Client: The target is a heavy-metal resistance protein from Flavobacteriaceae.

Target sequence: MKNILAVLVLFISFSAMGQDTHLQISSDEMQEKAKTITDKYVDALGLRAKQELLFRKKVEEYLIREQEIKENNEGEDMLNKMVALRQNEAAEMGDILTRIQLEKYKEIRPDIQPLARIKQ

Starting binder sequence: SAELIKFLSKEFYGYVKYAAEENPEKRDEYLAIKEEAEKVLAKEGLSEEELKRVLVDAFLKVMALQ

The two are predicted to dock like this:
């Protein structure tokens, strides 16, 4: 219920954003989700400004890939691809985070970003 | 690999917590799936493939109830 309301609010906001509505809605939604997600990590990881920016961009990139997986796959195939995607994201976060931050990231990510079902 | 099993276990437990928060009326069912999976995972001699199968199957059961 709460997640559905947040999505609806985002869709309403898209009307004001531009003329290529479909591409722009997808991009704006992922940017807002990435910011919301990143904000939950800032204090827990002690992200500095440059790390926060790079982290948010990486989260956005992987949200887009996640949506594509969930739209094109179901069941066990979707789960396997999501697991692989999250392993790749953690590996790439290693280029942004220190070793201590990365271990904390891996520890808290299942709580902050559960493998929730999106739009089936 | 052992790293994959550890990773998958953490993702599964986080998902069970999420599912229980989203659908509290099914909390006991989600926890029962988790507990059954933990009993099987505690057995000795399981291969990595068998451990993965246990976790994937439990994950899919929770997803189906979500």
């Amino acid at each position: 219920m709460k997640n559905i309301l947040a999505v609806l609010v985002l869709f309403i906001s898209f009307s004001a954003m531009g003329q290529d509505t479909h591409l722009q809605i997808s991009s704006d939604e992922m940017q807002e989700k990435a910011k919301t997600i990143t904000d939950k990590y800032v204090d827990a990881l002690g992200l500095r400004a440059k790390q926060e920016l790079l982290f948010r961009k990486k989260v956005e990139e992987y949200l887009i890939r996640e949506q594509e997986i969930k739209e094109n796959n179901e069941g066990e195939d979707m789960l396997n691809k999501m697991v692989a995607l999250r392993q790749n994201e953690a590996a790439e976060m290693g280029d942004i985070l220190t070793r201590i931050q990365l271990e904390k990231y891996k520890e808290i990510r299942p709580d902050i970003q559960p493998l929730a079902r999106i739009k089936q | 690999s052992a790293e994959l099993i550890k990773f998958l276990s953490k993702e599964f437990y986080g998902y069970v917590k999420y599912a229980a928060e989203e659908n509290p009326e099914k909390r006991d069912e989600y926890l029962a799936i988790k507990e059954e999976a933990e009993k099987v995972l505690a057995k000795e001699g399981l291969s990595e493939e068998e451990l993965k199968r246990v976790l994937v199957d439990a994950f899919l059961k929770v997803m189906a109830l979500q």

Consultant: All structures and binding outcomes here are computed, not measured.

Client: Binder G14, in helix 1, only grazes target P110 and P114. What does G14A do to complex formation?

Consultant: It is predicted to leave it about the same. Alanine rests against P110, but binder E11 and K17 lose salt bridges to target R109 and D111, and binder F7 leaves target Q87. Gains and losses may cancel. The starting design remains the running best.

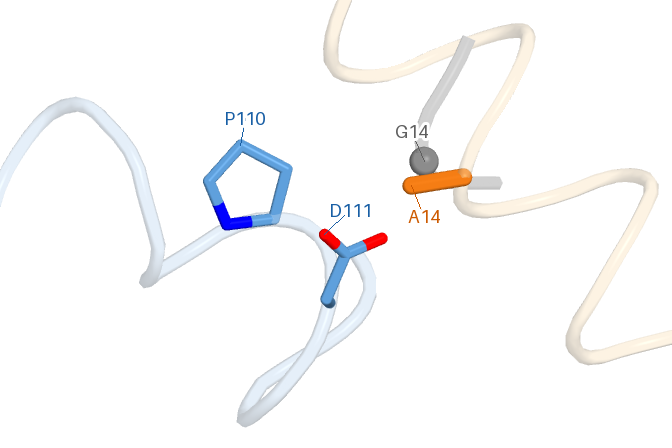
G14A near target P110 and D111, with the old side chain gray, the new one orange and target residues blue. Here and below, any dashes link polar atoms that lie close in one sampled model; a bond that most other predictions lack is treated as absent in the text.

Client: Binder Y15 lies against target L115 and A116, and F59, in helix 3, against target L79 and L115. Is the target bound less tightly after Y15K/F59D?

Consultant: Yes, far less tightly in the prediction, and no reliable pose emerges. Putting charges against nonpolar residues is probably costly, though either mutation could be responsible.

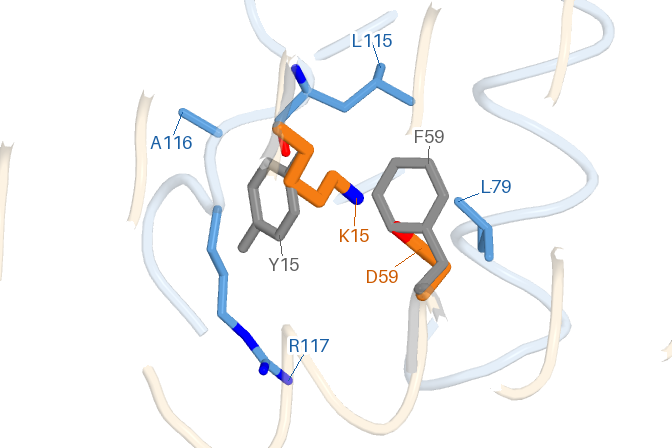
Y15K/F59D overlaid on the earlier pose, with target L79, L115, A116 and R117.

Client: Binder E11 forms salt bridges with target R86 and R109 and touches L115. Does E11D/Y15L, which also replaces the ring beside target L115 and A116, hold the target more firmly?

Consultant: No, the modelled hold is weaker. The pose shifts: D11 touches target P114 and hydrogen-bonds to the L115 backbone, while L15 meets P114 and A116. The arginine bridges vanish, and binder F59 leaves target L79. Aspartate may be too short to reach the arginines, but the leucine could also contribute.

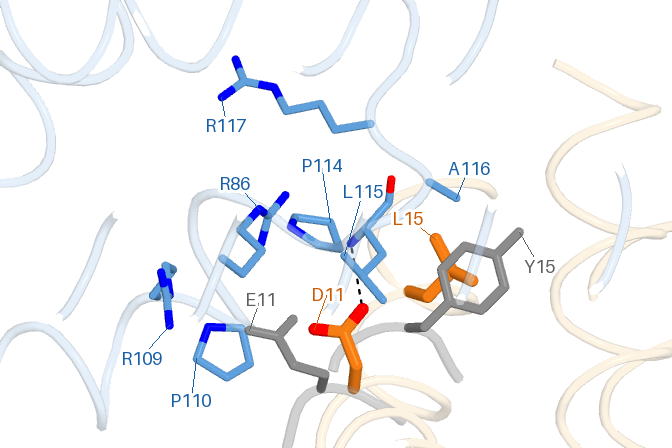
E11D/Y15L with target R86, R109, P110 and P114 through R117.

Client: Binder L60, in helix 3, nestles against target G75, E76 and L79. Does L60W improve affinity?

Consultant: No, predicted affinity drops sharply, and the binder has no dependable placement. Tryptophan is probably too bulky for a site so close to the target's backbone.

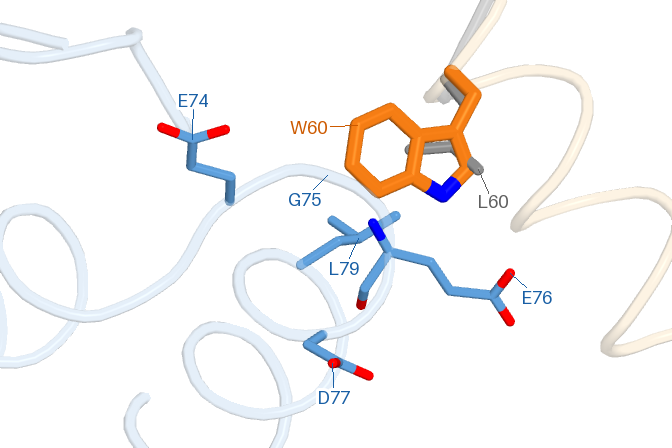
L60W overlaid on the earlier pose, with target E74 through D77 and L79.

Client: Would I regret ordering E11P, which replaces the glutamate paired with target R86 and R109?

Consultant: Probably; predicted binding gets much worse, with no convincing pose. Proline removes the negative charge and lacks the backbone hydrogen a helix needs, so it may also distort helix 1.

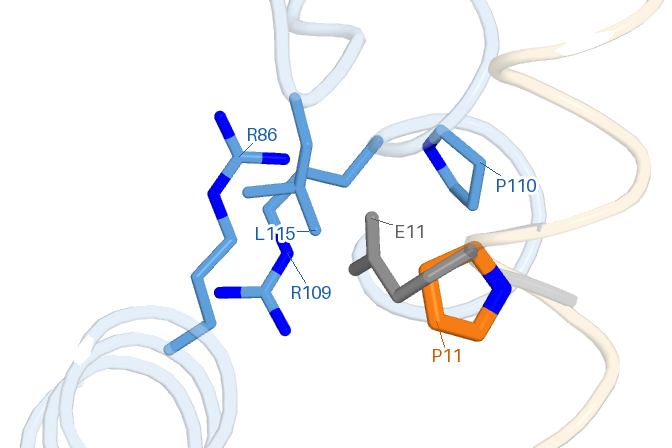
E11P overlaid on the earlier pose, with target R86, R109, P110 and L115.

Client: How does L60M, at the leucine touching target G75, E76 and L79, affect complex formation?

Consultant: Complex formation is predicted to be disfavored. Methionine keeps only G75, and binder Y15 loses target A116. Both replacements are hydrophobic, so leucine's compact, branched shape seems to matter here.

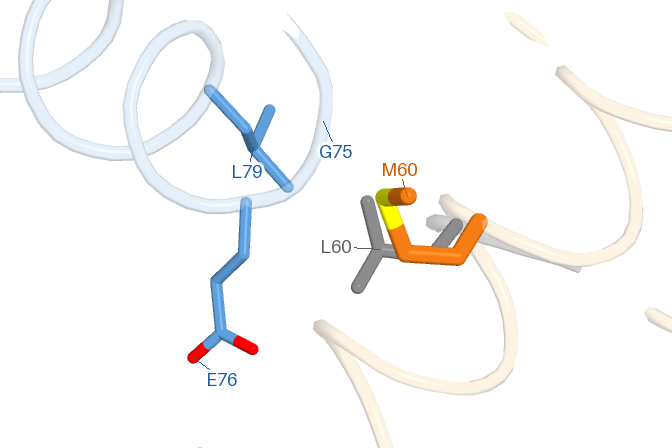
L60M with target G75, E76 and L79.

Client: Binder L8 just brushes target V83, and R53, in helix 3, forms a salt bridge with target E76. Does L8A/R53E loosen binding?

Consultant: Yes, it is predicted to loosen it greatly, leaving no trustworthy pose. E53 would face another negative charge, making repulsion plausible. Trimming L8 could also weaken the binder's own packing.

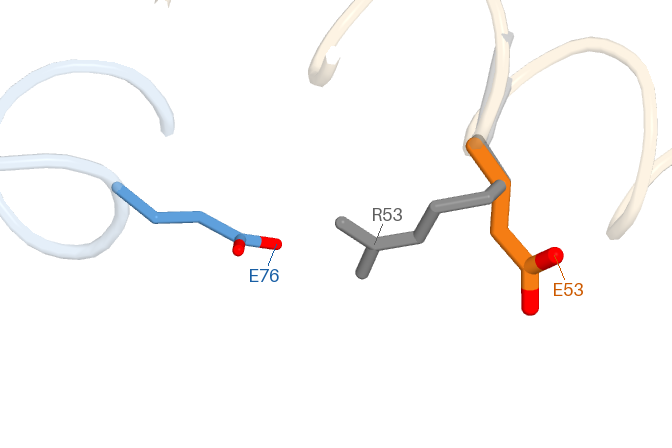
R53E overlaid on the earlier pose, with target E76.

Client: Binder K10 makes glancing contact with target K106 and P110, while F59 covers target L79 and L115. Does K10N/F59Y give a firmer hold?

Consultant: No, the computed hold is less firm. N10 still grazes P110, and Y59 keeps both leucines, so the contacts explain little. A hydroxyl may be unwelcome among leucines, or asparagine may destabilize the helix.

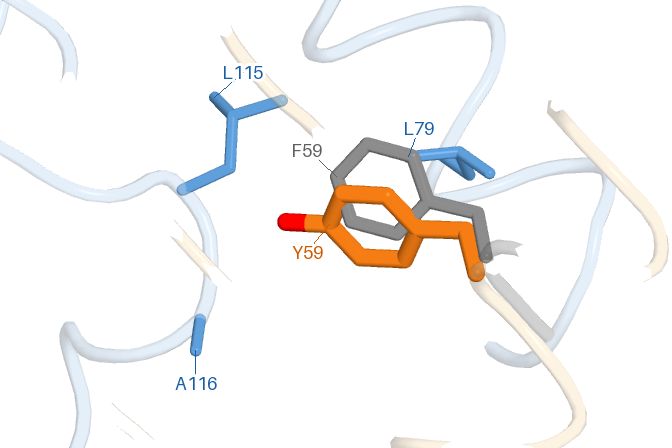
F59Y with target L79, L115 and A116.

Client: Binder E11 sits by target R86, R109 and L115. Does affinity improve with E11W?

Consultant: No, expected affinity falls steeply, and no pose is well supported. A large neutral ring cannot replace the salt bridges and may crowd the site.

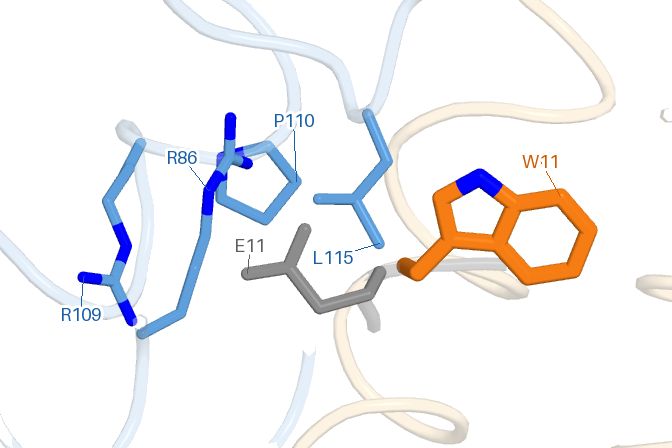
E11W overlaid on the earlier pose, with target R86, R109, P110 and L115.

Client: Binder F7, in helix 1, rests on target V83, R86 and Q87. Is F7W an order I'd regret?

Consultant: Probably; binding is predicted to worsen. Tryptophan keeps V83 and R86 but loses Q87, and binder L60 comes away from target L79. The larger ring may keep the helices from settling closely.

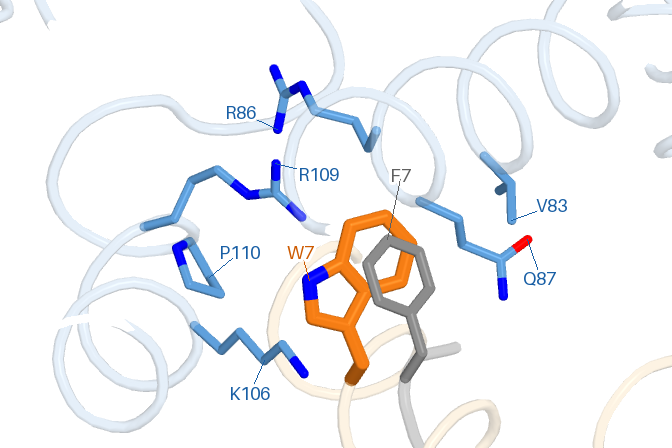
F7W with target V83, R86, Q87, K106, R109 and P110.

Client: Binder E3 is barely in reach of target K106, and R53 pairs with target E76. What happens to complex formation with E3L/R53E?

Consultant: It is predicted to be strongly disfavored, with no credible pose. Both designs containing R53E fare this way, which suggests repulsion from E76, although neither tests that mutation alone.

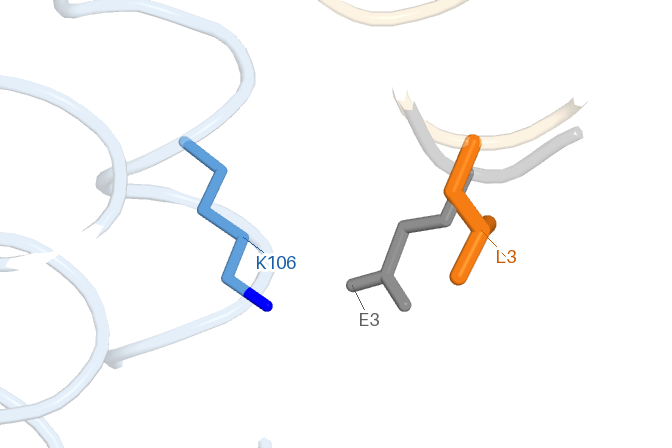
E3L with target K106.

Client: In helix 3, binder V56 touches target E76, and F59 touches target L79 and L115. Is binding less tight after V56R/F59Y?

Consultant: Yes, the modelled binding is far weaker, and the pose is unresolved. Arginine might seem a partner for E76, but it may be too long for this closely packed position. Its share cannot be separated from that of F59Y.

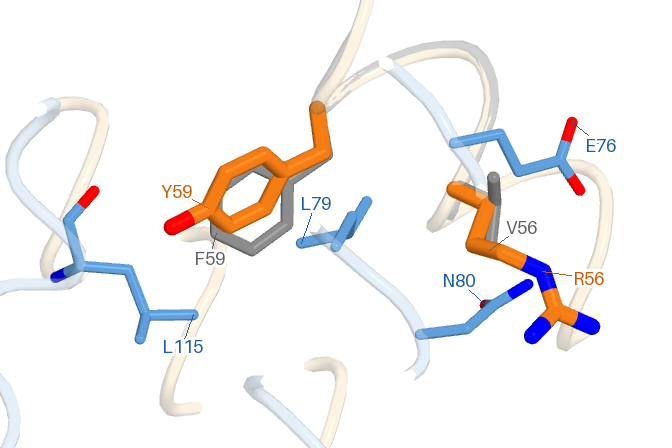
V56R/F59Y overlaid on the earlier pose, with target E76, L79, N80 and L115.

Client: Does F7M, replacing the ring against target V83, R86 and Q87, hold the target more firmly?

Consultant: Yes, much more firmly, according to the prediction. Methionine touches the same residues, so the contacts alone don't explain the gain. A slim, flexible chain may fit better than a rigid ring, consistent with the tryptophan result. F7M is carried forward as the running best.

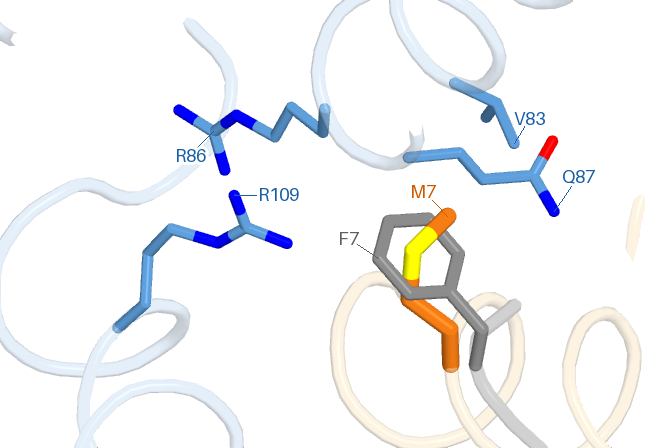
F7M with target V83, R86, Q87 and R109.

Client: In that design, binder L4, near the start of helix 1, leans on target Q87. Does L4A improve affinity?

Consultant: No, predicted affinity drops. Alanine hardly reaches Q87, binder E11 loses target P110, and binder L60 loses target L79. Leucine probably helps seat the whole binder, so it stays.

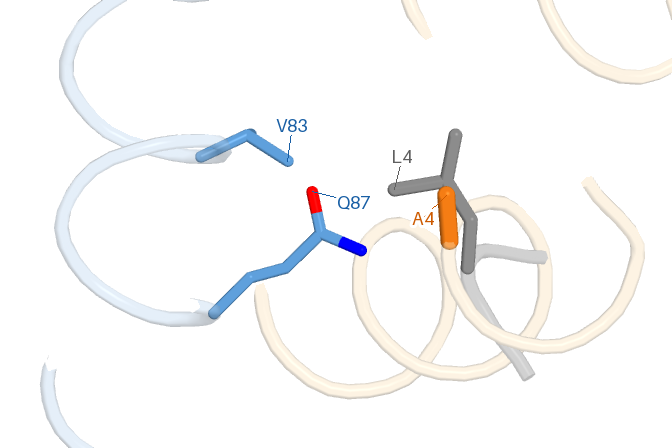
L4A with target V83 and Q87.

Client: Binder Y18, in helix 1, contacts target P114, while K52, in helix 3, skims target N80. Would I regret Y18F/K52Y?

Consultant: No, it is predicted to improve binding. F18 lies against both P114 and A116, and Y52 hydrogen-bonds to N80. Phenylalanine plausibly suits that nonpolar loop, while tyrosine offers the amide a hydroxyl. Either or both may help, and both join F7M in the running best.

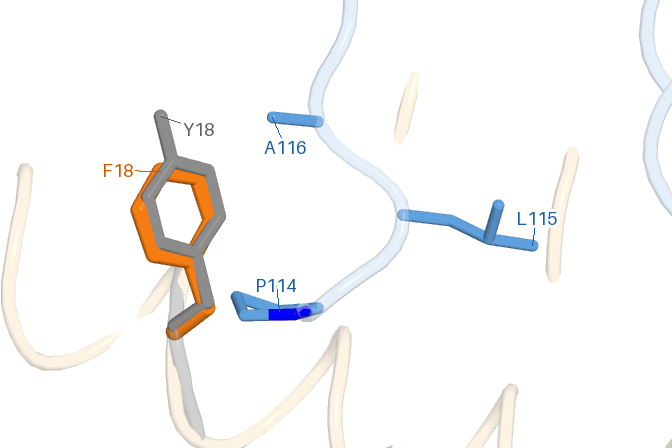
Y18F with target P114, L115 and A116.

Client: Binder K10 now grazes target P110, and E11 touches P110 while bridging to target R86 and R109. How does K10E/E11F affect complex formation?

Consultant: It is predicted to be heavily disfavored. E10 meets P110, F11 lies against R86, R109, P110 and L115, and binder Y52 gains a hydrogen bond to target E76. That packing apparently cannot make up for the lost salt bridges, which fits every replacement of E11, though K10E may contribute.

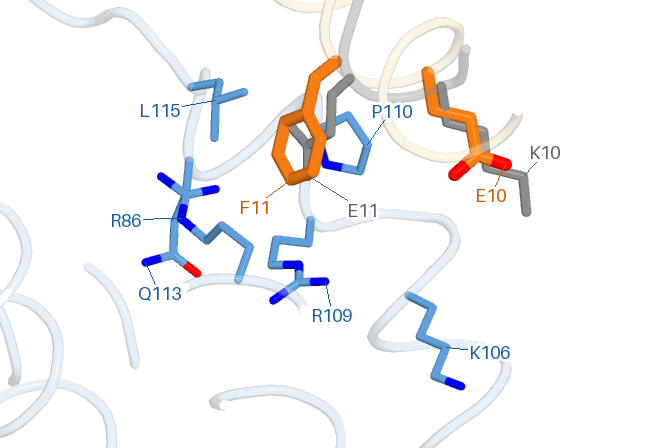
K10E/E11F with target R86, K106, R109, P110, Q113 and L115.

Client: Binder R53 has its salt bridge to target E76, and V56 touches target E76 and L79. Is the target bound less tightly after R53Q/V56I?

Consultant: No, more tightly in the model. Q53 hydrogen-bonds to E76, I56 keeps valine's partners, and binder M63 gains contact with target L79. Isoleucine may fill the space better, though credit belongs to the pair. A positive charge at 53 appears dispensable. Both mutations enter the running best.

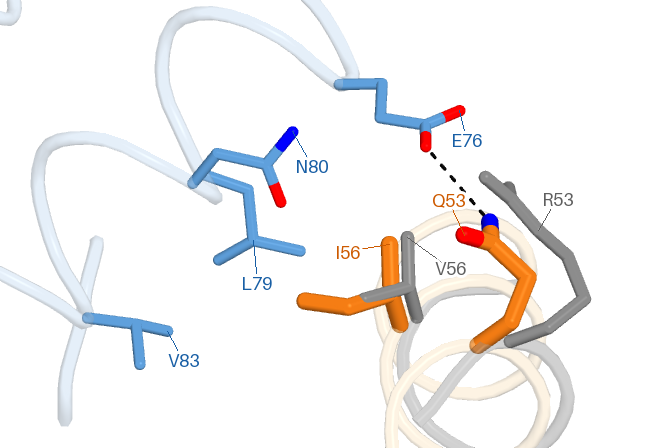
R53Q/V56I with target E76, L79, N80 and V83.

Client: Binder K10 lightly touches target K106 and P110, and G14 lightly touches P110. Does K10M/G14A firm up the hold?

Consultant: No, the expected hold is weaker. M10 rests on target E107 and P110, and A14 on P110, so the contacts don't explain the decline. G14A alone is roughly neutral in the starting design, which casts suspicion on K10M, but the background differs. Neither is kept.

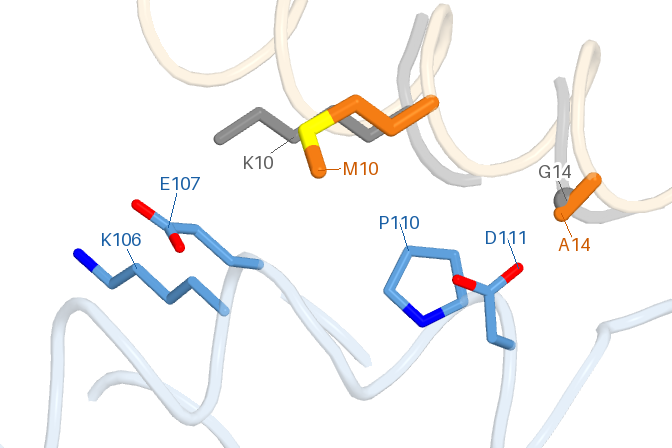
K10M/G14A with target K106, E107, P110 and D111.

Client: Which design is best overall?

Consultant: The one carrying F7M/Y18F/K52Y/R53Q/V56I. It is predicted to bind far better than the start, with a confidently modelled interface.

Final binder sequence: SAELIKMLSKEFYGYVKFAAEENPEKRDEYLAIKEEAEKVLAKEGLSEEELYQVLIDAFLKVMALQ

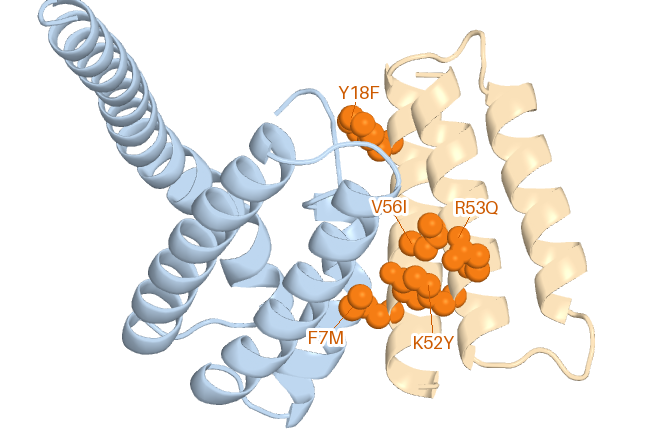
The final complex, with the target pale blue, the binder pale orange and side chains that differ from the start as orange spheres.

Client: What does this target want from a binder?

Consultant: On helix 1, the predictions favor leucine at 4 against target Q87, flexible methionine at 7 against V83, R86 and Q87, and glutamate at 11 to pair with R86 and R109. Phenylalanine at 18 lies on the target's P114 loop, while binder E3 and K17 form salt bridges with target K106 and D111.

On helix 3, they favor hydrophobic side chains of matching size around target L79: binder I56, F59, L60 and M63, with F59 also reaching target L115. Beside them, neutral hydrogen-bonding residues fit, with binder Y52 meeting target N80 and Q53 meeting target E76. The support for F18, Y52, Q53 and I56 comes from paired mutations.

The predictions argue against replacing E11, shrinking L4, or putting tryptophan at 7 or 60, and even methionine at 60 falls short. Less conclusively, they disfavor an acid at 53, charges at 15, 56 or 59, and tyrosine at 59. Extra contact around target P110 brings no predicted gain in these designs.